The target is an EthD domain-containing protein from Pseudomonadota.

Target sequence: MIKVVTLLFKKPGLSKDEFRDYYENHHCQLGEKYLAPHALRYVRRYPILAGDGADDPEFDVMMEVWFENYHAMESAMGEMTTETAQAELSEDEEKLFDRDRTQSFIVDECESDLDVAEAQRDQEEL

Starting nanobody, numbered sequentially along the chain: QLQLVESGGGLVQPGGSLRLSCEASGFTYPLDYMAWYRQAPGKQRELVAFIFLGGGTRYADSVKGRFTISRDNAKNTVYLQMNSLRPEDTAIYYCAKGTIINFSRRDIYWGKGTPVTVSS

Computed backbone of the complex, before any changes:
Amino acid sequence: MIKVVTLLFKKPGLSKDEFRDYYENHHCQLGEKYLAPHALRYVRRYPILAGDGADDPEFDVMMEVWFENYHAMESAMGEMTTETAQAELSEDEEKLFDRDRTQSFIVDECESDLDVAEAQRDQEEL
Amino acid sequence: QLQLVESGGGLVQPGGSLRLSCEASGFTYPLDYMAWYRQAPGKQRELVAFIFLGGGTRYADSVKGRFTISRDNAKNTVYLQMNSLRPEDTAIYYCAKGTIINFSRRDIYWGKGTPVTVSS
């Protein structure tokens, strides 16, 4: 499983509501067009802001795409990075994102097995 | 700053072949790619071919079936095999290394270019 994470920042001058509305109702459809043949998951995660604003994350959305393997990832990226696809995607992205702040990375995910941990705790109760 | 070094350009007759090479250390991150661009006189630089770490490739329509991009991981070298060359392939060919950020190519390192001339 390959998980590509992208931290995205709204373009200055957009409200948060305008940004999310455009992304969810228009821009994500471009992503779906190119990702659907290859990706297992395409997710946008908008932080729920908790308080006084001092602890708010710097990014506006964490976007994730999941692929079964590197071959699937490269197939999707290869299609999206053609000149035709890039012209379509970049035009829309320049309206929506502060592209100089965008960060993309692959994660090395470490996951606990909580069923095993719970079973071990139950075994120790006597 | 890091520079990539191309080699293998030259003068060749139409229908001939050339193999370009580019030495490219540090090609180990899965979102990184290597690419060949070309620029003919009076024209803009255009993407010719590119390759990912895992071997995924893409080609410009004008070169499909004639050009092959490949890599030798042991030599940290990317190749462009150019077959059935035509006069319109005449250009300076550039090697580039970049990464994908939000589904976009971000070319970071460039070679100085190697000239290819296809002429009778």
């Amino acid at each position: 499983m390959i998980k590509v994470v992208t931290l995205l920042f709204k373009k200055p001058g957009l409200s948060k509501d305008e940004f999310r509305d455009y992304y969810e109702n228009h821009h994500c459809q471009l992503g779906e067009k190119y990702l659907a043949p290859h990706a297992l998951r395409y997710v946008r995660r908008y932080p729920i802001l908790a308080g006084d604003g001092a602890d708010d994350p710097e990014f506006d959305v964490m976007m994730e795409v999941w692929f079964e393997n590197y071959h699937a990832m490269e197939s999707a990226m290869g299609e999206m990075t053609t000149e035709t696809a890039q012209a379509e995607l970049s035009e829309d992205e320049e309206k929506l994102f502060d592209r100089d702040r965008t960060q993309s990375f692959i994660v090395d995910e470490c996951e606990s097995d909580l069923d095993v941990a719970e079973a071990q705790r139950d075994q120790e109760e006597l | 700053q890091l520079q990539l070094v191309e080699s293998g350009g030259g003068l060749v007759q139409p229908g001939g072949s050339l193999r370009l090479s580019c030495e490219a250390s540090g090609f180990t991150y899965p979102l990184d790619y290597m690419a060949w661009y070309r620029q003919a006189p009076g024209k803009q630089r255009e993407l010719v071919a590119f390759i990912f770490l895992g071997g995924g490739t893409r080609y410009a329509d004008s070169v499909k079936g004639r050009f092959t991009i490949s890599r030798d991981n042991a030599k940290n070298t990317v190749y462009l095999q150019m077959n059935s060359l035509r006069p319109e392939d005449t250009a300076i060919y550039y090697c580039a290394k970049g990464t994908i950020i939000n589904f976009s190519r971000r070319d970071i390192y460039w070679g100085k270019g190697t000239p290819v001339t296809v002429s009778s």

All structures and binding outcomes here are computed predictions, and none has been checked by experiment.

Round 1 applies Y29V+I101N+N102Y+S104D to the starting design, and with these substitutions affinity will probably fall sharply. In the starting complex, Y29 of CDR1 hydrogen bonds to the backbone of target I106. In CDR3, I101 rests against target T102, while N102 lies against target T6 and L8 and bonds through its backbone to target S104. The binder's own S104 only grazes target Q86, E93 and R99. The variant cannot be placed reliably on the target, so its contacts are unknown. An aspartate near target E93 may be repelled, but no single substitution can be blamed. The starting design remains the incumbent.

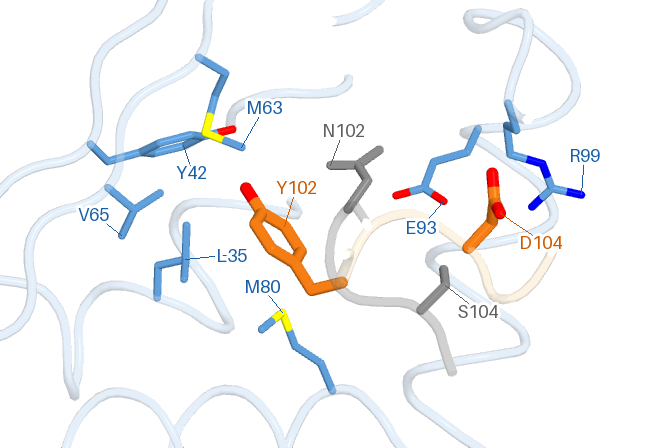
N102Y and S104D are shown with target L35, Y42, M63, E93 and R99, with old side chains in gray, new ones in orange and target residues in blue. Dashes in these pictures mark polar contacts in a single prediction; the discussion ignores those that don't recur across predictions.

Round 2 tests F52T in CDR2, and owing to this substitution the modelled complex weakens. Binder F52 lies against target E74 and M77. Threonine keeps both contacts and adds a hydrogen bond to E74, while binder Y33 and Y37 reach target T81 and binder R45 forms a salt bridge with target E83. However, binder Y29 loses its bond to target I106, and binder F103 leaves target M77. The gains apparently do not repay these losses and the removal of a broad aromatic surface, and the incumbent keeps F52.

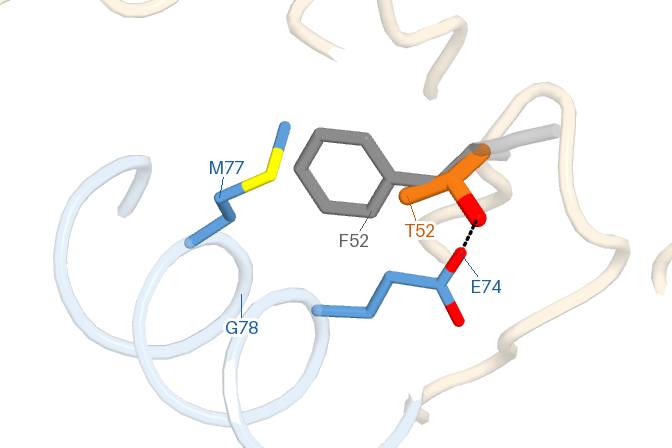
F52T is shown with target E74, M77 and G78.

Round 3 makes Y29F+L31V+R105K+R106I, which according to the structural model greatly decreases binding. In the incumbent, binder L31 sits in a hydrophobic patch formed by target M73, M77, F105 and I106, and binder Y29 bonds to the backbone of I106. Binder R105 contacts target T81 and bonds to its backbone, and binder R106 lies near the like charge of target R99. No dependable binding geometry emerges for the variant. Removing the tyrosine hydroxyl and shortening the leucine may cost more than relieving the repulsion returns, but the effects cannot be separated. The set is discarded.

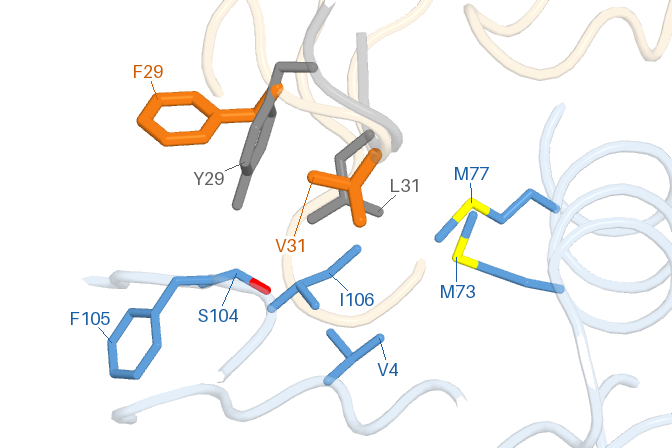
L31V and Y29F are shown with target V4, M73, M77, F105 and I106.

Round 4 introduces N102T, and the result is a decline in predicted binding. Binder N102 reaches the target strand residues T6 and L8 and makes a backbone hydrogen bond to target S104. Threonine gives these up and lies against the helix residue E93 instead, while binder S104 gains a hydrogen bond to target S90. The shorter, branched side chain seems less able to reach the target's sheet. N102 stays.

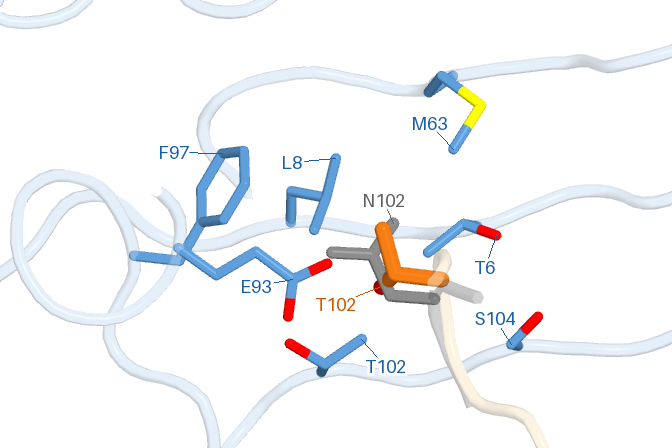
N102T is shown with target T6, L8, E93 and S104.

Round 5 tests N102Y alone, and in this case affinity will probably stay about where it is. Tyrosine preserves the contacts with target T6 and L8 and the backbone bond to target S104. It also reaches target H27, M63, E93 and F97, and hydrogen bonds to H27. The site evidently has room for a large ring, although the contacts do not explain why the extra interactions bring no gain. N102Y by itself therefore does not account for the loss in round 1. The incumbent is unchanged.

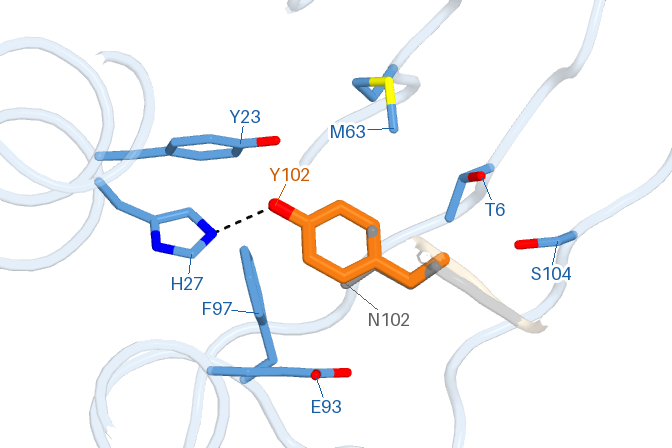
N102Y is shown with target T6, H27, M63, E93, F97 and S104.

Round 6 makes S104T in CDR3, owing to which the predicted complex strengthens. The serine only brushes target Q86, E93 and R99, whereas threonine rests against target L89 and hydrogen bonds to E93. Threonine retains the hydroxyl and adds a methyl group, which plausibly suits a helix face that presents a leucine beside a glutamate. Elsewhere, binder Y29 gains contact with target I106, and binder N102 loses its backbone bond to target S104. This variant becomes the incumbent.

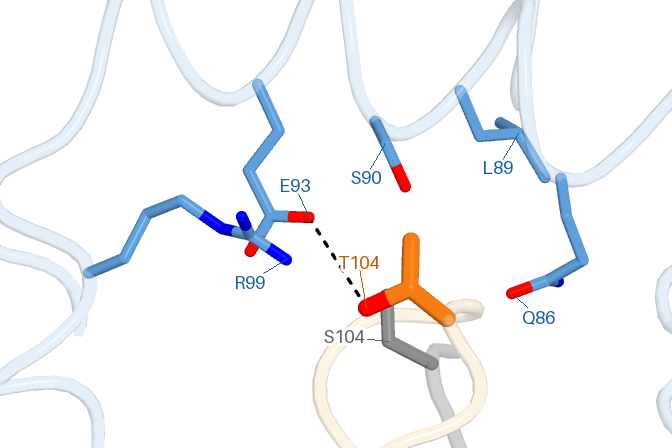
S104T is shown with target Q86, L89, S90, E93 and R99.

Round 7 tests F52G, and the structural model indicates a large decrease in binding. In the incumbent, binder F52 covers target E74, M77 and G78 along a helix. With glycine there, the nanobody has no reliable placement. Deleting the side chain probably leaves this surface uncovered and makes CDR2 more flexible. That reading agrees with the milder loss for threonine, which retains some contact amid the same CDR2 neighbours. The substitution is not adopted.

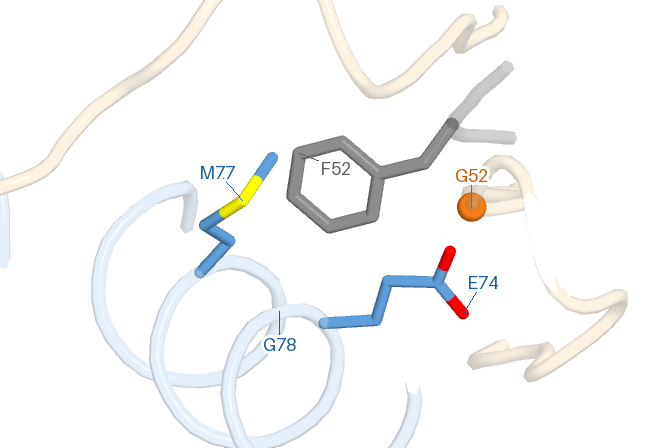
F52G is shown with target E74, M77 and G78.

Round 8 introduces G54Y, and what follows is an improvement in computed binding. Binder G54 offers only a backbone hydrogen bond to target E74. Tyrosine keeps that bond and lays its side chain against target Y70 and E74, so the gain likely comes from covering more of the helix without disturbing the backbone interaction. Binder G55 adds its own backbone bond to E74, and binder L31 gains contact with target S104 and F105, although binder Y29 no longer rests on target I106. The incumbent now carries G54Y+S104T.

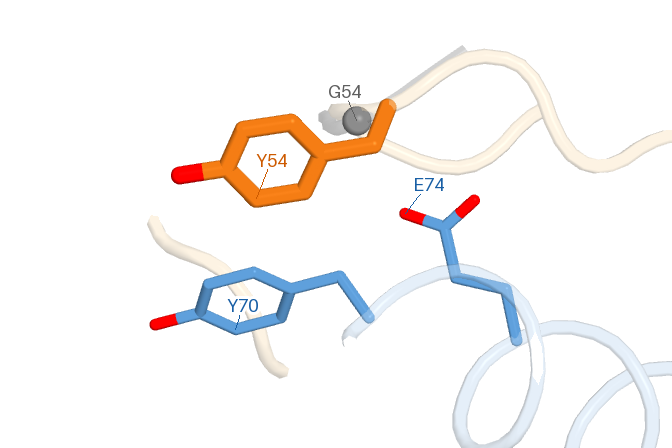
G54Y is shown with target Y70 and E74.

Round 9 applies F52S+I101V+R105K+R106K, and with this set affinity will probably drop steeply. In the incumbent, binder F52 covers target E74, M77 and G78, and binder I101 touches target T102 and Q103. Binder R105 now forms a salt bridge with target E83, while binder R106 forms one with target E93 and bonds to the backbone of target R99. The variant yields no trustworthy complex. Lysine preserves charge but lacks the reach and hydrogen bonding capacity of arginine, and the other two substitutions remove nonpolar surface. Any of these could contribute, and none is kept.

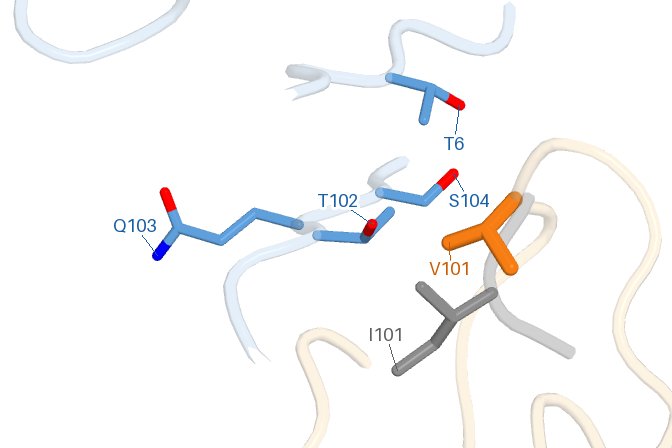
I101V is shown with target T6, T102, Q103 and S104.

Round 10 makes R58S, and the modelled complex holds about as well as before. Binder R58 lies against target G78 and T82, which serine scarcely reaches. The salt bridge between binder R106 and target E93 also disappears. The arginine at position 58 thus appears to contribute little, and the incumbent stays as it is.

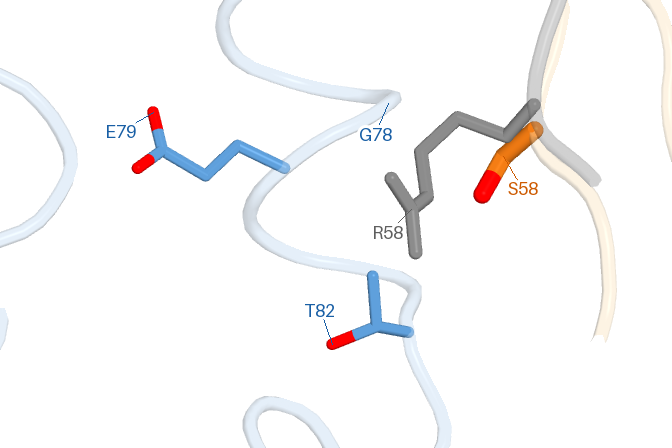
R58S is shown with target G78, E79 and T82.

Round 11 tests L31W in CDR1, which according to the structural model decreases binding. The leucine fits among target V4, M73, S104, F105 and I106, but tryptophan keeps only F105 and I106. CDR3 also rearranges its contacts. Binder I100 gains target T81 and binder F103 gains target G31 and Y42. Binder N102 loses target T6, along with the hydrogen bonds to target E93 and S104 that it makes in the current incumbent. The indole is probably too bulky for the recess that leucine occupies, and L31 is retained.

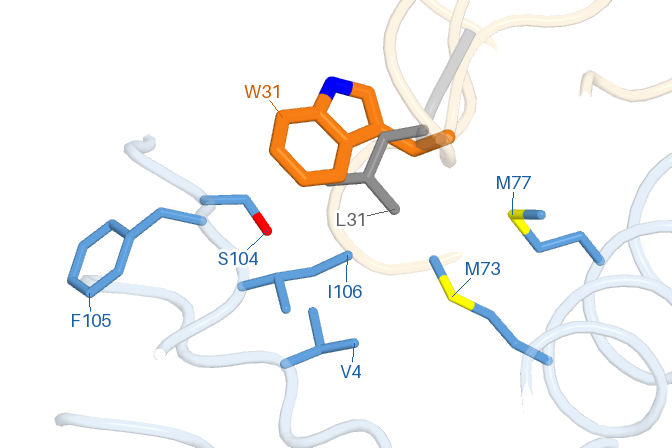
L31W is shown with target V4, M73, S104, F105 and I106.

Round 12 introduces T28S+P30L+Y33L+L53S, and the outcome is a large decline in predicted binding. Of these binder residues, only P30 has firm contacts in the incumbent, with target Y70 and I106, while L53 just skims target E74. None of the replacements touches the target consistently. Binder L31 loses target M73 and F105, although binder Y54 gains target I106. Proline may hold CDR1 in the shape that presents L31, but P30L is not tested alone and the other substitutions could also alter the loops. The incumbent stands.

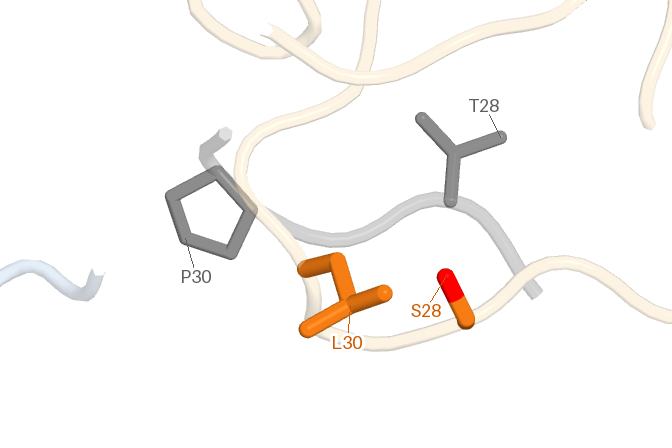
P30L and T28S are shown with the old binder laid onto the new pose, and no target residue is near enough to be drawn.

Round 13 applies F52G+L53S+G56V+R58S, and with these CDR2 substitutions affinity will probably increase. Binder G52 gives up the ring's contacts with target M77 and G78 and only grazes E74, and binder S58 largely withdraws from target G78 and T82. In exchange, binder S53 makes a backbone hydrogen bond to target E74 that L53 lacks. Binder V56 keeps the glycine's backbone bond to E74 and adds side chain contact with target H71 and E74. Beyond the loop, binder Y33 meets target T81, and binder Y37 bonds to the T81 backbone and touches target E83. Binder P30, L31 and N102 lose contact with target Y70, F105 and T6, respectively.

F52G alone is strongly unfavorable in round 7, before Y54 is present, and R58S alone is neutral, so the value of a ring at position 52 seems to depend on its neighbours. One interpretation is that Y54 and V56 now hold the helix, allowing a slimmer loop to bring the framework closer. No single substitution can be credited, and the whole set passes into the incumbent.

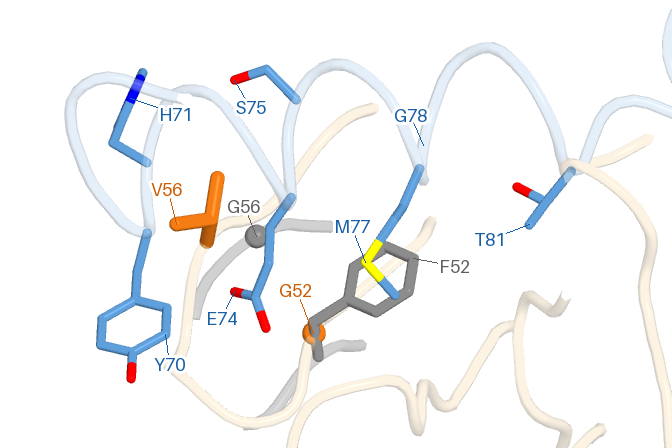
G56V and F52G are shown with target H71, E74, M77, G78 and T81.

Round 14 makes S53H+F103Y+R105S+R106D, owing to which the modelled complex weakens greatly. Binder H53 retains the backbone bond to target E74. Binder F103 fills a largely hydrophobic pocket lined by target G31, L35, Y42, M63, V65, M80 and L89, whereas tyrosine lies against only M77 and M80, keeping the backbone bond to target Q86. Binder S105 loses the salt bridge to target E83. Binder D106 loses the one to target E93 and sits near the like charge of target D100. The whole nanobody shifts, and its P30 and L31 lose target I106 and M73. The cost of burying a hydroxyl and the loss of charge pairing are both plausible causes. The set is rejected.

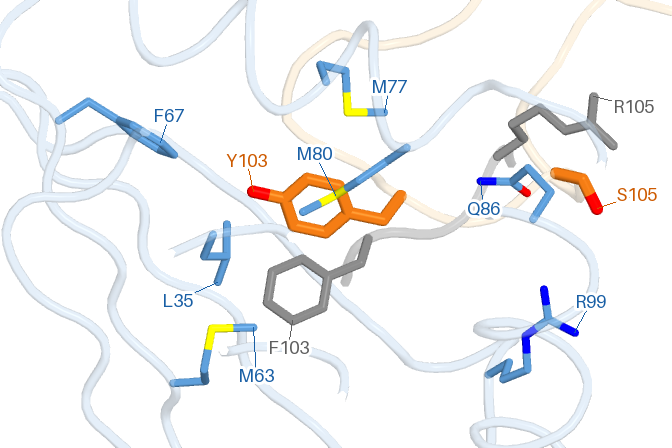
F103Y and R105S are shown with target L35, M63, M77, M80, Q86 and R99.

Round 15 tests I100Y, and by the structural model it greatly reduces binding. Binder I100 rests on target M77 and T81. Tyrosine still touches M77 and forms hydrogen bonds to its backbone and to T81, while binder N102 regains target T6 and the backbone bond to target S104. Binder Y37 loses target E83, and binder I101 loses target S104. These contacts do not readily explain so large a decline, though the longer ring may crowd the helix. I100 is kept.

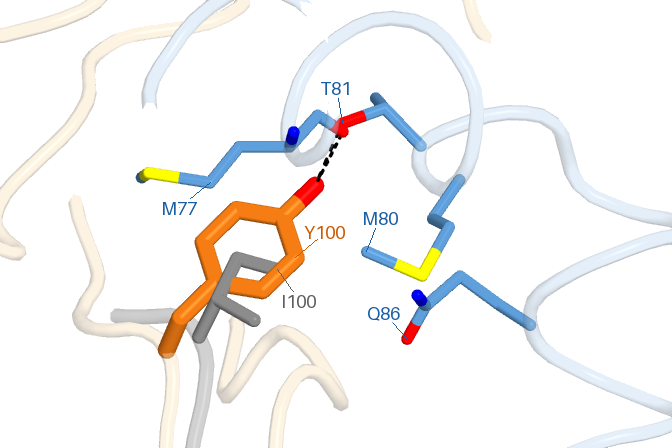
I100Y is shown with target M77, M80, T81 and Q86.

The best design overall is the incumbent from round 13, which carries F52G+L53S+G54Y+G56V+R58S+S104T. It is predicted to bind far better than the starting nanobody, and its interface is modelled with confidence.

Final sequence: QLQLVESGGGLVQPGGSLRLSCEASGFTYPLDYMAWYRQAPGKQRELVAFIGSYGVTSYADSVKGRFTISRDNAKNTVYLQMNSLRPEDTAIYYCAKGTIINFTRRDIYWGKGTPVTVSS

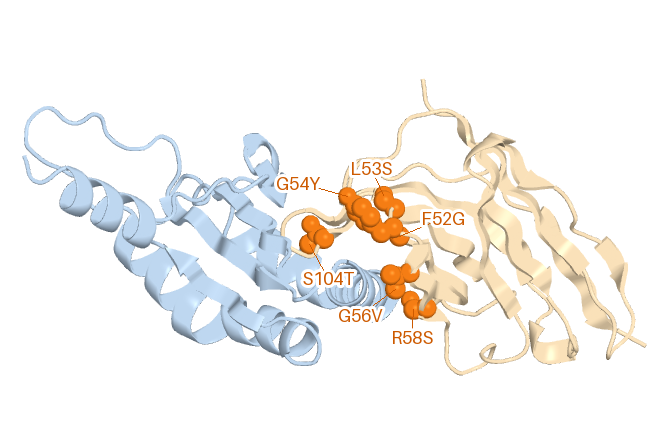
The whole final complex is shown with the target in pale blue, the binder in pale orange and the side chains that differ from the start as orange spheres.

The predictions favor a binder whose CDR3 fills the target's hydrophobic pocket and pairs with the acidic residues nearby. Binder F103 occupies that pocket, and R105 and R106 meet target E83 and E93, although these positions are changed only in combination. The clearest evidence in this loop supports threonine at binder position 104, against target L89 and E93, and isoleucine over tyrosine at position 100. Binder position 102 accepts asparagine or tyrosine, both of which reach the target's sheet, but fares worse with threonine.

Along the target helix that carries Y70 and E74, the predictions favor backbone hydrogen bonds from CDR2 to E74 and a tyrosine at binder position 54, with G52, S53, V56 and S58 supported as a group. Binder Y33, Y37, R45, L47 and F50 extend the interface over target T81 to E83. In CDR1, the favored arrangement has P30 against target I106 and a medium aliphatic residue, L31, against target M73. The predictions argue against large rings at binder positions 31 and 100, and against shrinking F52 without reshaping the rest of CDR2. They also disfavor the combinations that replace P30, F103 or the CDR3 arginines, even where the individual substitutions look conservative.